Side-chain swaps in a minibinder against a fungal Cyanovirin-N domain protein

The target was a Cyanovirin-N domain-containing protein from the Aspergillaceae, and the sequence used may be one domain of it. The site comprised a short helix with its flanking loops, a pair of strands and their connecting turn, and a loop later in the chain.

Target sequence: MPFEPFHHSCQDITIDQSGTLHCRAMKHDGCLQDASLDLTRYIGNTNGYLVWKGRHFSRSAERLRFDQEDPYNRAVLSATLTTEGGDKRDSEINLAENIGNNNGQLYFRGWNR

Starting binder, 85 residues: NSEIERLEAEIAEAKEKLVEYQRQVDYWREEKRRFRQSEDSGDEEMAYYLIFQNFKMQNIYRATQKLLRKRRRELREERRRQRRQ

This is the structural model for those sequences.
């Protein structure tokens, strides 16, 4: 089955200020369950830009928020990040690229695709 | 204002779609339960597929309606500012 981004089968999607994604995710029986995924394991801050293949982005981030500006293709995490120079920069990253739902459990699809 | 009226119509249409998709999700959830109880595994898998597709469409229309309501608010605020000038 091709990769399906999590937001197609999840409701009540939020992100807390520690960088954990929360939602109610659909299981294979068609019912929803509470699910979470610690995004700090997969996302970092490179000079004020949210990047995959990094870690611990929330340590230097504030005003974490989630939005679906393009509901078909995008599930967007936004944050205000501290740059290497100490300035603040707004950045966003599309969680739909790599975050899925398998039987009510959120997962990161991996790097070898 | 014709743009606000258009947005109101699109919002109402999305609401109608959301009701229909919810009805389909509820129907196929119950059918899936029945197929599981009767051990019709092929029909149970088909029911899951239908739940998933209708739920996906529901999520898409919920997000679309949210964006349309945001745009309507912005236009109403612009009209209020213009009337005060």
């Amino acid at each position: 089955m091709p990769f399906e981004p999590f937001h197609h089968s999840c409701q009540d999607i939020t992100i807390d200020q520690s960088g954990t994604l929360h939602c109610r995710a659909m299981k294979h029986d068609g019912c929803l369950q509470d699910a979470s995924l610690d995004l700090t394991r997969y996302i970092g801050n490179t000079n004020g830009y949210l990047v995959w293949k990094g870690r611990h982005f929330s340590r230097s981030a504030e005003r974490l928020r989630f939005d679906q500006e393009d509901p078909y293709n995008r599930a967007v995490l936004s944050a205000t990040l501290t740059t290497e120079g100490g300035d603040k920069r707004d950045s966003e990253i599309n969680l739909a690229e790599n975050i899925g739902n398998n039987n009510g459990q959120l997962y990161f699809r991996g790097w070898n695709r | 204002n014709s743009e606000i009226e258009r947005l109101e119509a699109e919002i109402a249409e999305a609401k109608e779609k959301l009701v229909e998709y919810q009805r389909q999700v509820d129907y196929w959830r119950e059918e899936k339960r029945r197929f599981r109880q009767s051990e019709d595994s092929g029909d149970e898998e088909m029911a899951y597929y239908l739940i998933f597709q209708n739920f996906k469409m529901q999520n898409i229309y919920r997000a679309t309606q949210k964006l349309l309501r945001k745009r309507r608010r912005e236009l109403r605020e612009e009209r209020r500012r213009q009337r005060r000038q």

A structure prediction model produced all structures and outcomes described here, and none was measured.

The starting binder met the target mainly through its second helix. Binder residues Tyr48, Phe52 and Phe55 lay around target Met26, while Lys56 and Asn59 made polar contacts near the target's short helix. Further along the binder, Ile60, Ala63 and Leu67 faced the target loop from Gln68 to Tyr72, and Arg29 reached across from the first helix. All swaps were in the binder, and each mutant was made from and compared with the baseline, the best design up to that point.

(1) F55N + K56E + A63G made the modelled interaction much weaker. In the baseline, Phe55 rested on target Ser9, Gln11, Met26 and Leu32, Lys56 formed a salt bridge with target Glu4, and Ala63 touched target Gln68 and Pro71. The mutant could not be placed reliably. Loss of the ring, a negative charge beside Glu4 and a helix-weakening glycine could each have contributed.

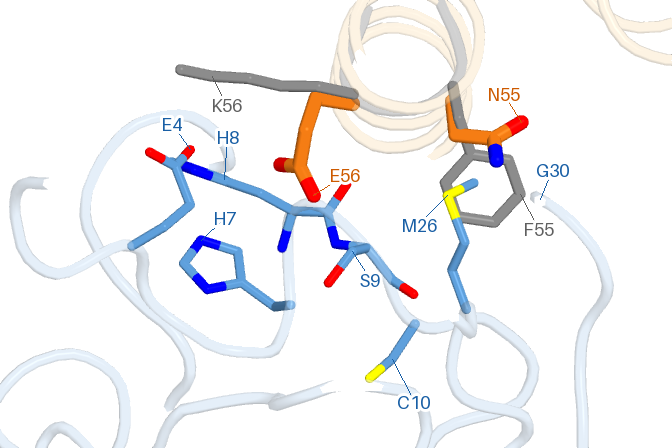
F55N and K56E near target Glu4, His8, Ser9 and Met26, with the mutant laid onto the earlier pose, old side chains gray, new ones orange and target residues blue. Dashes in these pictures mark polar contacts in a single prediction; a bond that most other predictions lack is treated as absent in the text.

(2) F55M + I60V + R62E was far inferior by the score, and its binding position was uncertain. Methionine kept position 55 nonpolar but lacked a flat ring, and valine shortened the side chain that had met target Tyr72. Glutamate reversed the charge of Arg62, which had only grazed target Gln11. These effects could not be separated.

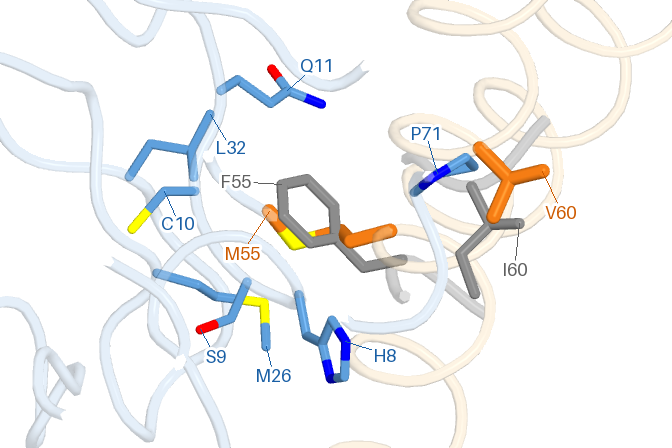
F55M and I60V with target Ser9, Gln11, Met26, Leu32 and Pro71.

(3) I60Y left the modelled interaction essentially unchanged. Ile60 had contacted target Tyr72, and the tyrosine reached both Tyr72 and Pro71. The loop evidently had room for a ring, but the broader contact brought no clear gain, and the swap was not kept.

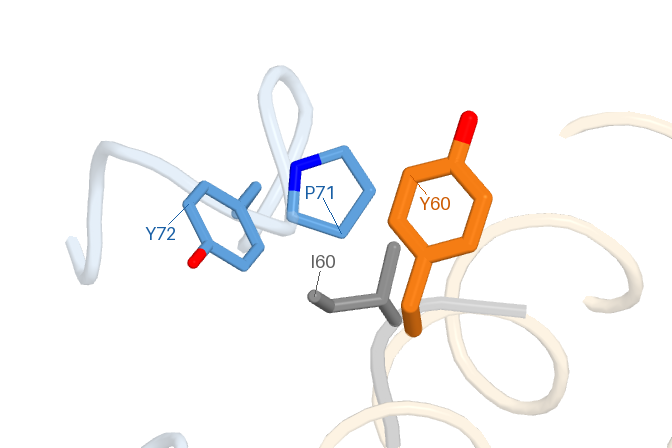
I60Y beside target Pro71 and Tyr72.

(4) F55Q was predicted to bind far more weakly, and no dependable arrangement of the complex emerged. This single swap isolated the importance of Phe55. A flexible, polar amide was probably a poor substitute for a ring that covered nonpolar target Met26 and Leu32 while also reaching Ser9 and Gln11.

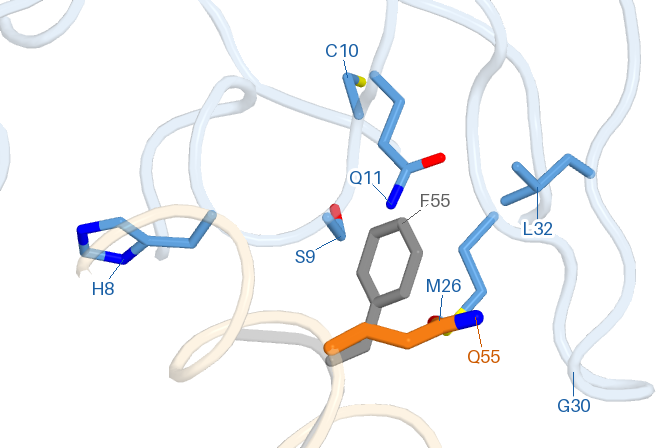
F55Q laid onto the earlier pose, near target Ser9, Gln11, Met26 and Leu32.

(5) R29L + K56Y + Q58A underperformed in silico and left the docking in doubt. Leucine could not supply the side-chain hydrogen bond from Arg29 to the backbone of target Gly30, and tyrosine lacked the charge that paired Lys56 with target Glu4. Gln58 had no consistent contact, so the other two swaps were the likelier causes.

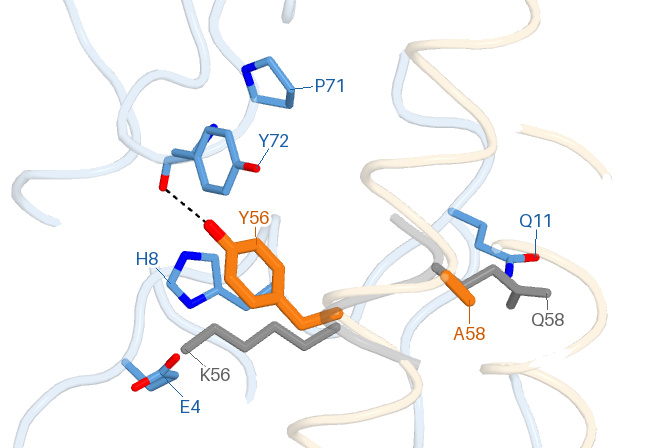
K56Y and Q58A with target Glu4, His8, Gln11 and Tyr72.

(6) N59T had a roughly neutral predicted effect. Asn59 had hydrogen-bonded to the backbone of target His7, His8 and Cys10, whereas the shorter threonine only brushed those residues. The contacts did not explain why this loss cost so little. Asn59 remained in the baseline.

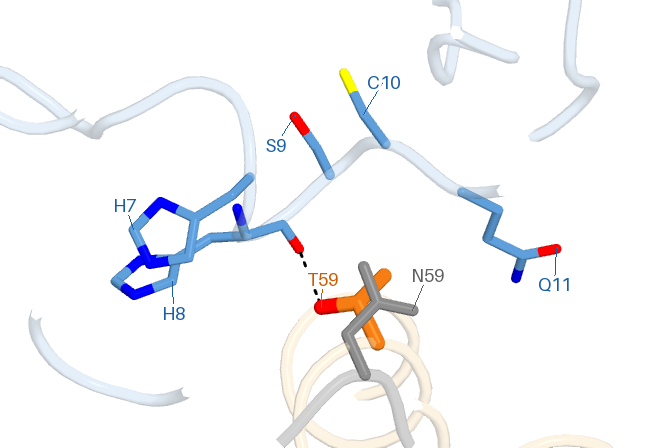
N59T beside target His7, His8 and Cys10.

(7) Y48H + K56I + L67A had a strongly negative predicted effect, with no trustworthy model of the complex. The swaps spanned the binding helix. Histidine offered a smaller, more polar ring where Tyr48 had met target Met26 and His28, and isoleucine could not pair with target Glu4. Alanine cut back the side chain that had reached target Glu69 and Pro71. No one swap could be blamed.

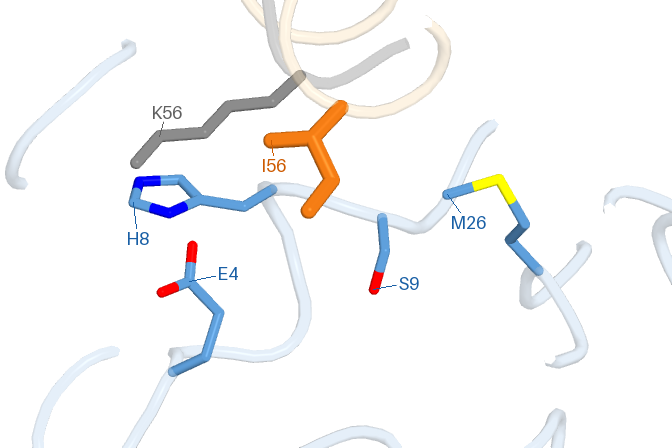
K56I near target Glu4, His8, Ser9 and Met26.

(8) A63V strengthened the modelled interaction and became the baseline. Valine contacted target Gln68 and Pro71, as alanine had, and its extra methyl groups probably filled the space against this loop more fully. Binder Lys32, in the first helix, also gained a hydrogen bond to the backbone of target His28, suggesting a small adjustment in how the binder sat.

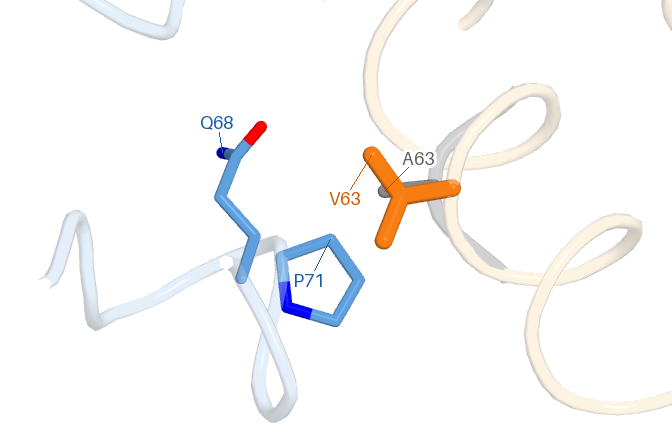
A63V against target Gln68 and Pro71.

(9) F52Y + F55Y + Q58M underperformed by a wide margin in silico. Both phenylalanines had made only packing contacts. Tyr52 now hydrogen-bonded to target Glu4 and His8, and Tyr55 to target Gln11 and the Gly30 backbone, while Met58, like Gln58, hardly reached Gln11. Further bonds appeared from binder Lys56 and Arg62. However, Lys56 lost its salt bridge to Glu4, and binder Asn59 lost its bond to the target Cys10 backbone. Accommodating the hydroxyl groups may have disturbed a better arrangement, and the new hydrogen bonds did not compensate.

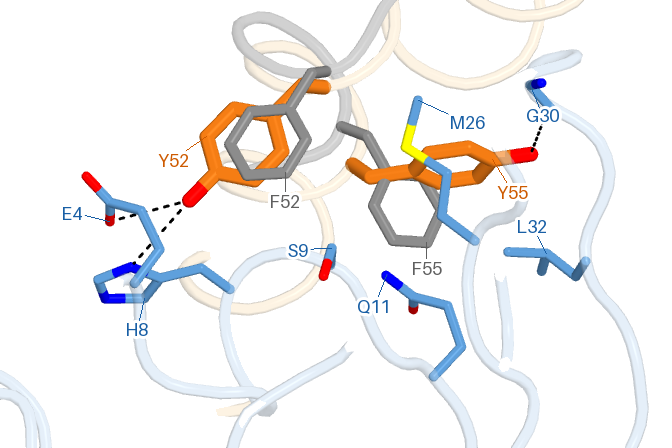
F55Y and F52Y among target Glu4, His8, Gln11, Met26 and Gly30.

(10) R29Y + I60T + L67E was predicted to bind much more weakly, and its placement was unreliable. It removed the arginine that bonded to target Gly30 and set a small polar residue where Ile60 had met target Pro71 and Tyr72. It also put an acid where Leu67 had rested on target Glu69. Charge repulsion there was plausible but was not tested alone.

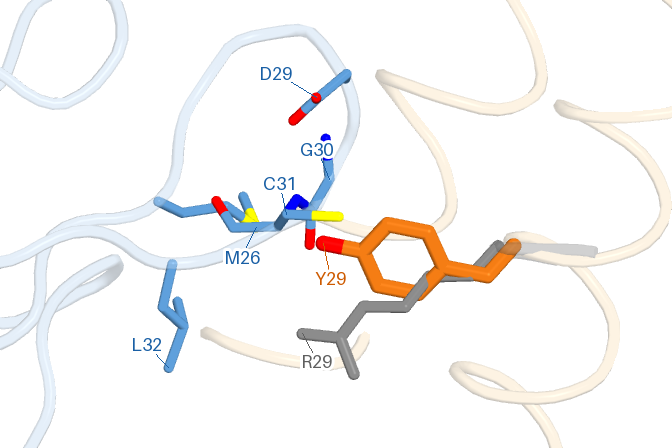
R29Y laid onto the earlier pose, near target Asp29, Gly30 and Leu32.

(11) F52L weakened the modelled interaction. Phe52 had spanned target Glu4, Ser9 and Met26, but leucine reached only Ser9. Contacts from binder Lys56 to target Tyr72 and from binder Leu67 to target Glu69 also disappeared. Nonpolar character alone appeared insufficient without the ring's reach.

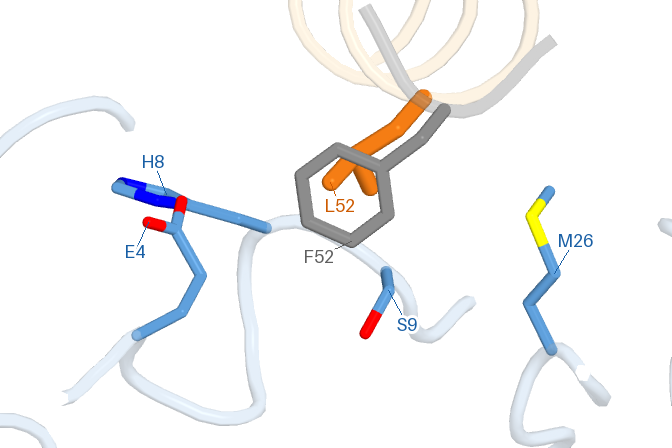
F52L with target Glu4, Ser9 and Met26.

(12) F52W was inferior by the score. Tryptophan retained the phenylalanine's contacts with target Glu4 and Met26 but lost Ser9. Taken with the leucine result, this suggested a space that suited the shape of a phenyl ring better than a smaller or larger group.

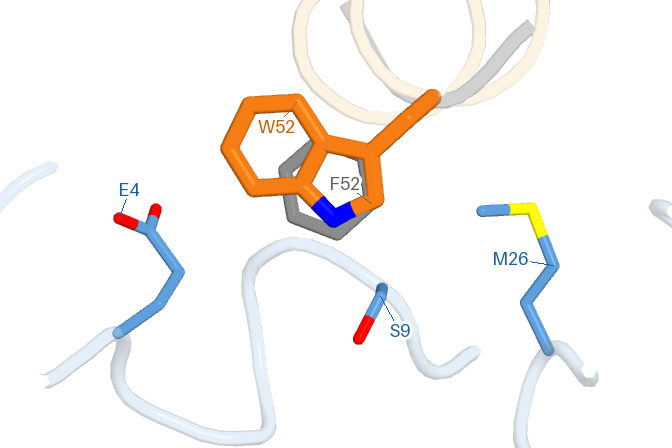
F52W with target Glu4, Ser9 and Met26.

(13) K32L + F52R + K56D made the modelled interaction far weaker, and the binder found no well-defined position. Lys32 had bonded to the backbone of target His28 and lain against target Asp29, a polar role unsuited to leucine. Arginine brought a charge into the space held by Phe52, and aspartate faced target Glu4 with a like charge. Any of these could have been damaging.

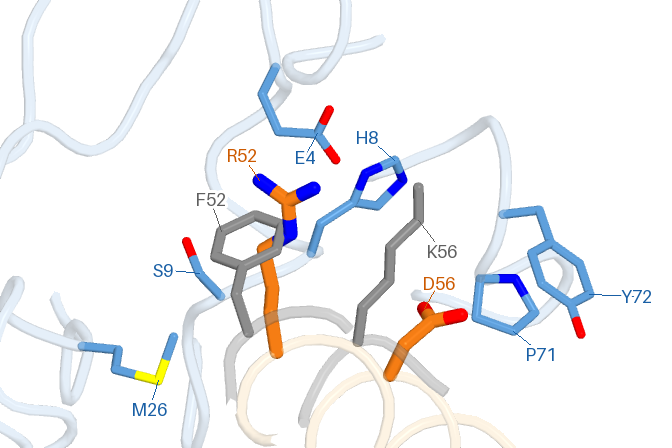
F52R and K56D near target Glu4, His8, Ser9 and Met26.

(14) D40N + Y48F + I60Y outperformed the baseline in silico, and all three swaps were carried forward. Position 40, in a binder loop, had no lasting target contact before or after. Phe48 kept the tyrosine's contacts with target Met26 and His28, and Tyr60 kept the isoleucine's with target Pro71 and Tyr72. Dropping a hydroxyl near Met26 or a negative charge from the loop may have helped. I60Y alone had been neutral on an earlier baseline, and the contacts did not identify the source of the gain.

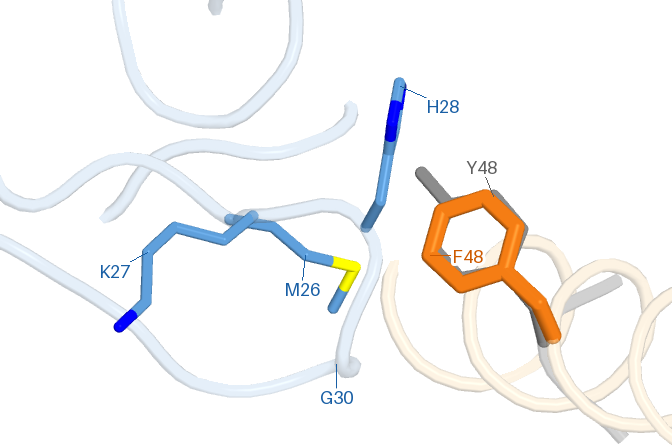
Y48F beside target Met26, Lys27, His28 and Gly30.

(15) F52V was far inferior by the score. In this baseline Phe52 lay against target Glu4 and Ser9, whereas valine only skimmed target Met26. Binder Phe48 gained a contact with target Lys27, but the short side chain at position 52 probably left too much space unfilled.

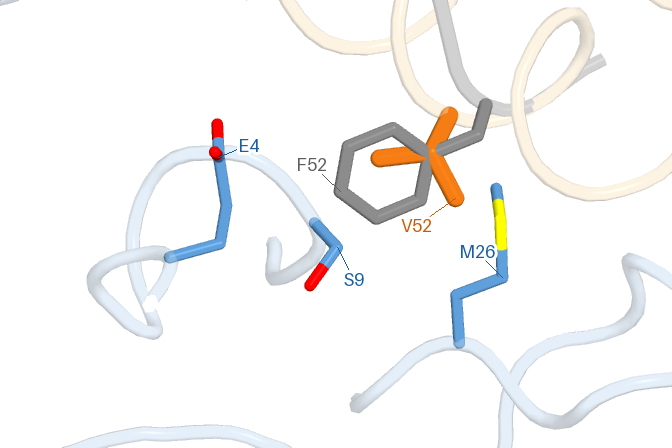
F52V near target Glu4, Ser9 and Met26.

(16) E30A made no appreciable difference to predicted binding and was not retained. This position in the binder's first helix had no persistent target contact as either glutamate or alanine, consistent with a side chain outside the interface.

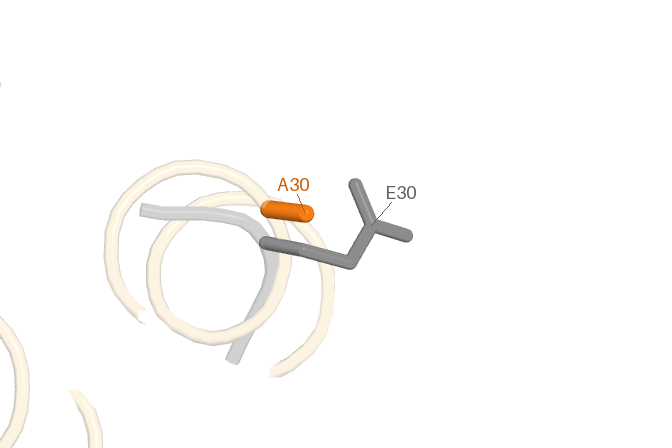
E30A, with no target residue close enough to be drawn.

(17) For I51M + F52M + F55N, the predicted effect was strongly negative and the bound geometry uncertain. Ile51 had contacted target Met26, and the two phenylalanines had covered the target surface from Glu4 and Ser9 across to Leu32. Removing both rings was the likely cause, given the single swaps at those positions. The contribution of I51M remained unknown.

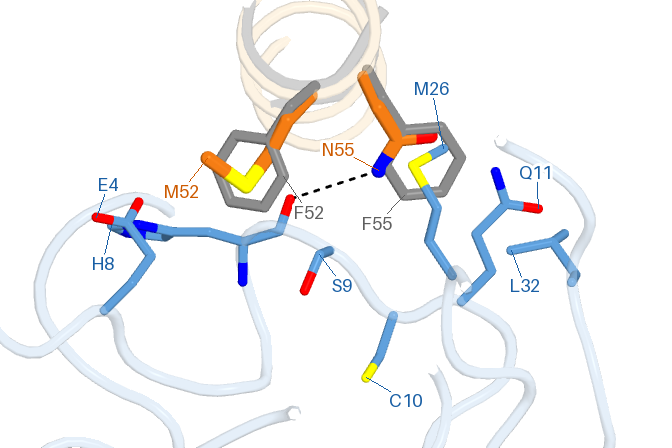
F55N and F52M with target Glu4, Ser9, Gln11, Met26 and Leu32.

(18) F52K was predicted to bind much more weakly. Although target Glu4 was nearby, the lysine formed no salt bridge with it. It lost the ring's contacts with Glu4 and Ser9 and made only marginal contact with target Met26. A slender, charged chain apparently could not replace the ring's flat surface.

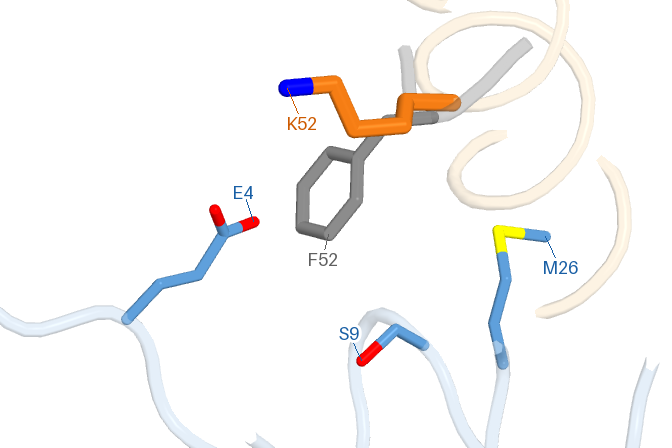
F52K near target Glu4, Ser9 and Met26.

(19) I51L was predicted to bind more tightly and was adopted. Ile51 had rested on target Met26, whereas leucine lightly touched the target turn at His28, Asp29 and Gly30. Binder Asn59 gained a hydrogen bond to target Gln11, and binder Phe55 lost contact with target Cys10. Since leucine's own contacts were slight, the gain may have come from better seating of the helix or from leucine's greater preference for helical structure.

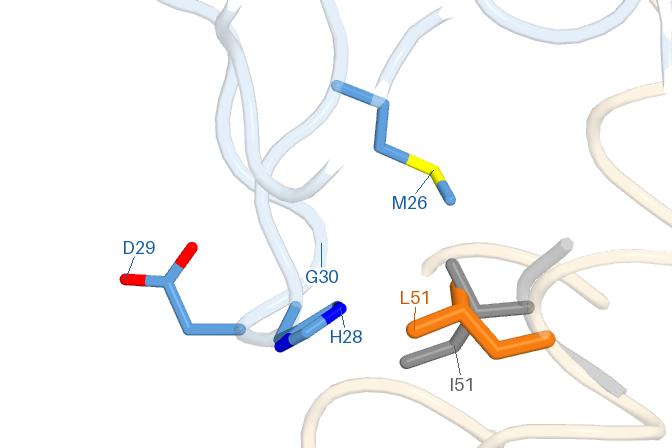
I51L near target Met26, His28, Asp29 and Gly30.

The best design overall was mutant 19, which carried D40N + Y48F + I51L + I60Y + A63V. It was far superior to the starting binder by the score, and its interface was predicted with confidence.

Final binder sequence: NSEIERLEAEIAEAKEKLVEYQRQVDYWREEKRRFRQSENSGDEEMAFYLLFQNFKMQNYYRVTQKLLRKRRRELREERRRQRRQ

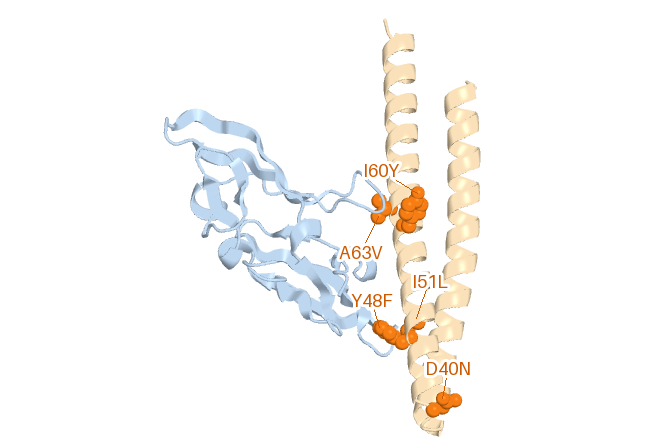
The final complex, with the target pale blue, the binder pale orange and side chains that differ from the start shown as orange spheres.

The predictions favored an interface built on binder Phe52 and Phe55. Phe52 covered target Glu4, Ser9 and Met26, and every single replacement tried, whether smaller, larger or charged, lowered predicted binding. Phe55 covered target Ser9, Gln11, Met26 and Leu32, and every mutant lacking it fared much worse, although only glutamine was tested alone. Nearby, the predictions favored leucine over isoleucine at binder position 51, with Phe48 lying against target Met26 and His28. Against the target loop from Gln68 to Tyr72, they favored valine over alanine at position 63, accepted isoleucine or tyrosine at position 60, and retained Leu67.

Polar contacts bordered this packing in the final model. Binder Lys56 paired with target Glu4 and binder Arg62 with target Asp12, while binder Arg29 and Lys32 bonded to the backbone of target Gly30 and His28, respectively. These basic residues were replaced only in combinations, all unfavorable, so their individual value remained an inference. Binder Asn59 bonded to the target's short helix and the loop after it, but threonine was tolerated there. Overall, the predictions favored keeping both phenyl rings and refining the nonpolar fit around them, while avoiding polar or ill-fitting groups at positions 52 and 55 and, less certainly, acids facing the target's glutamates.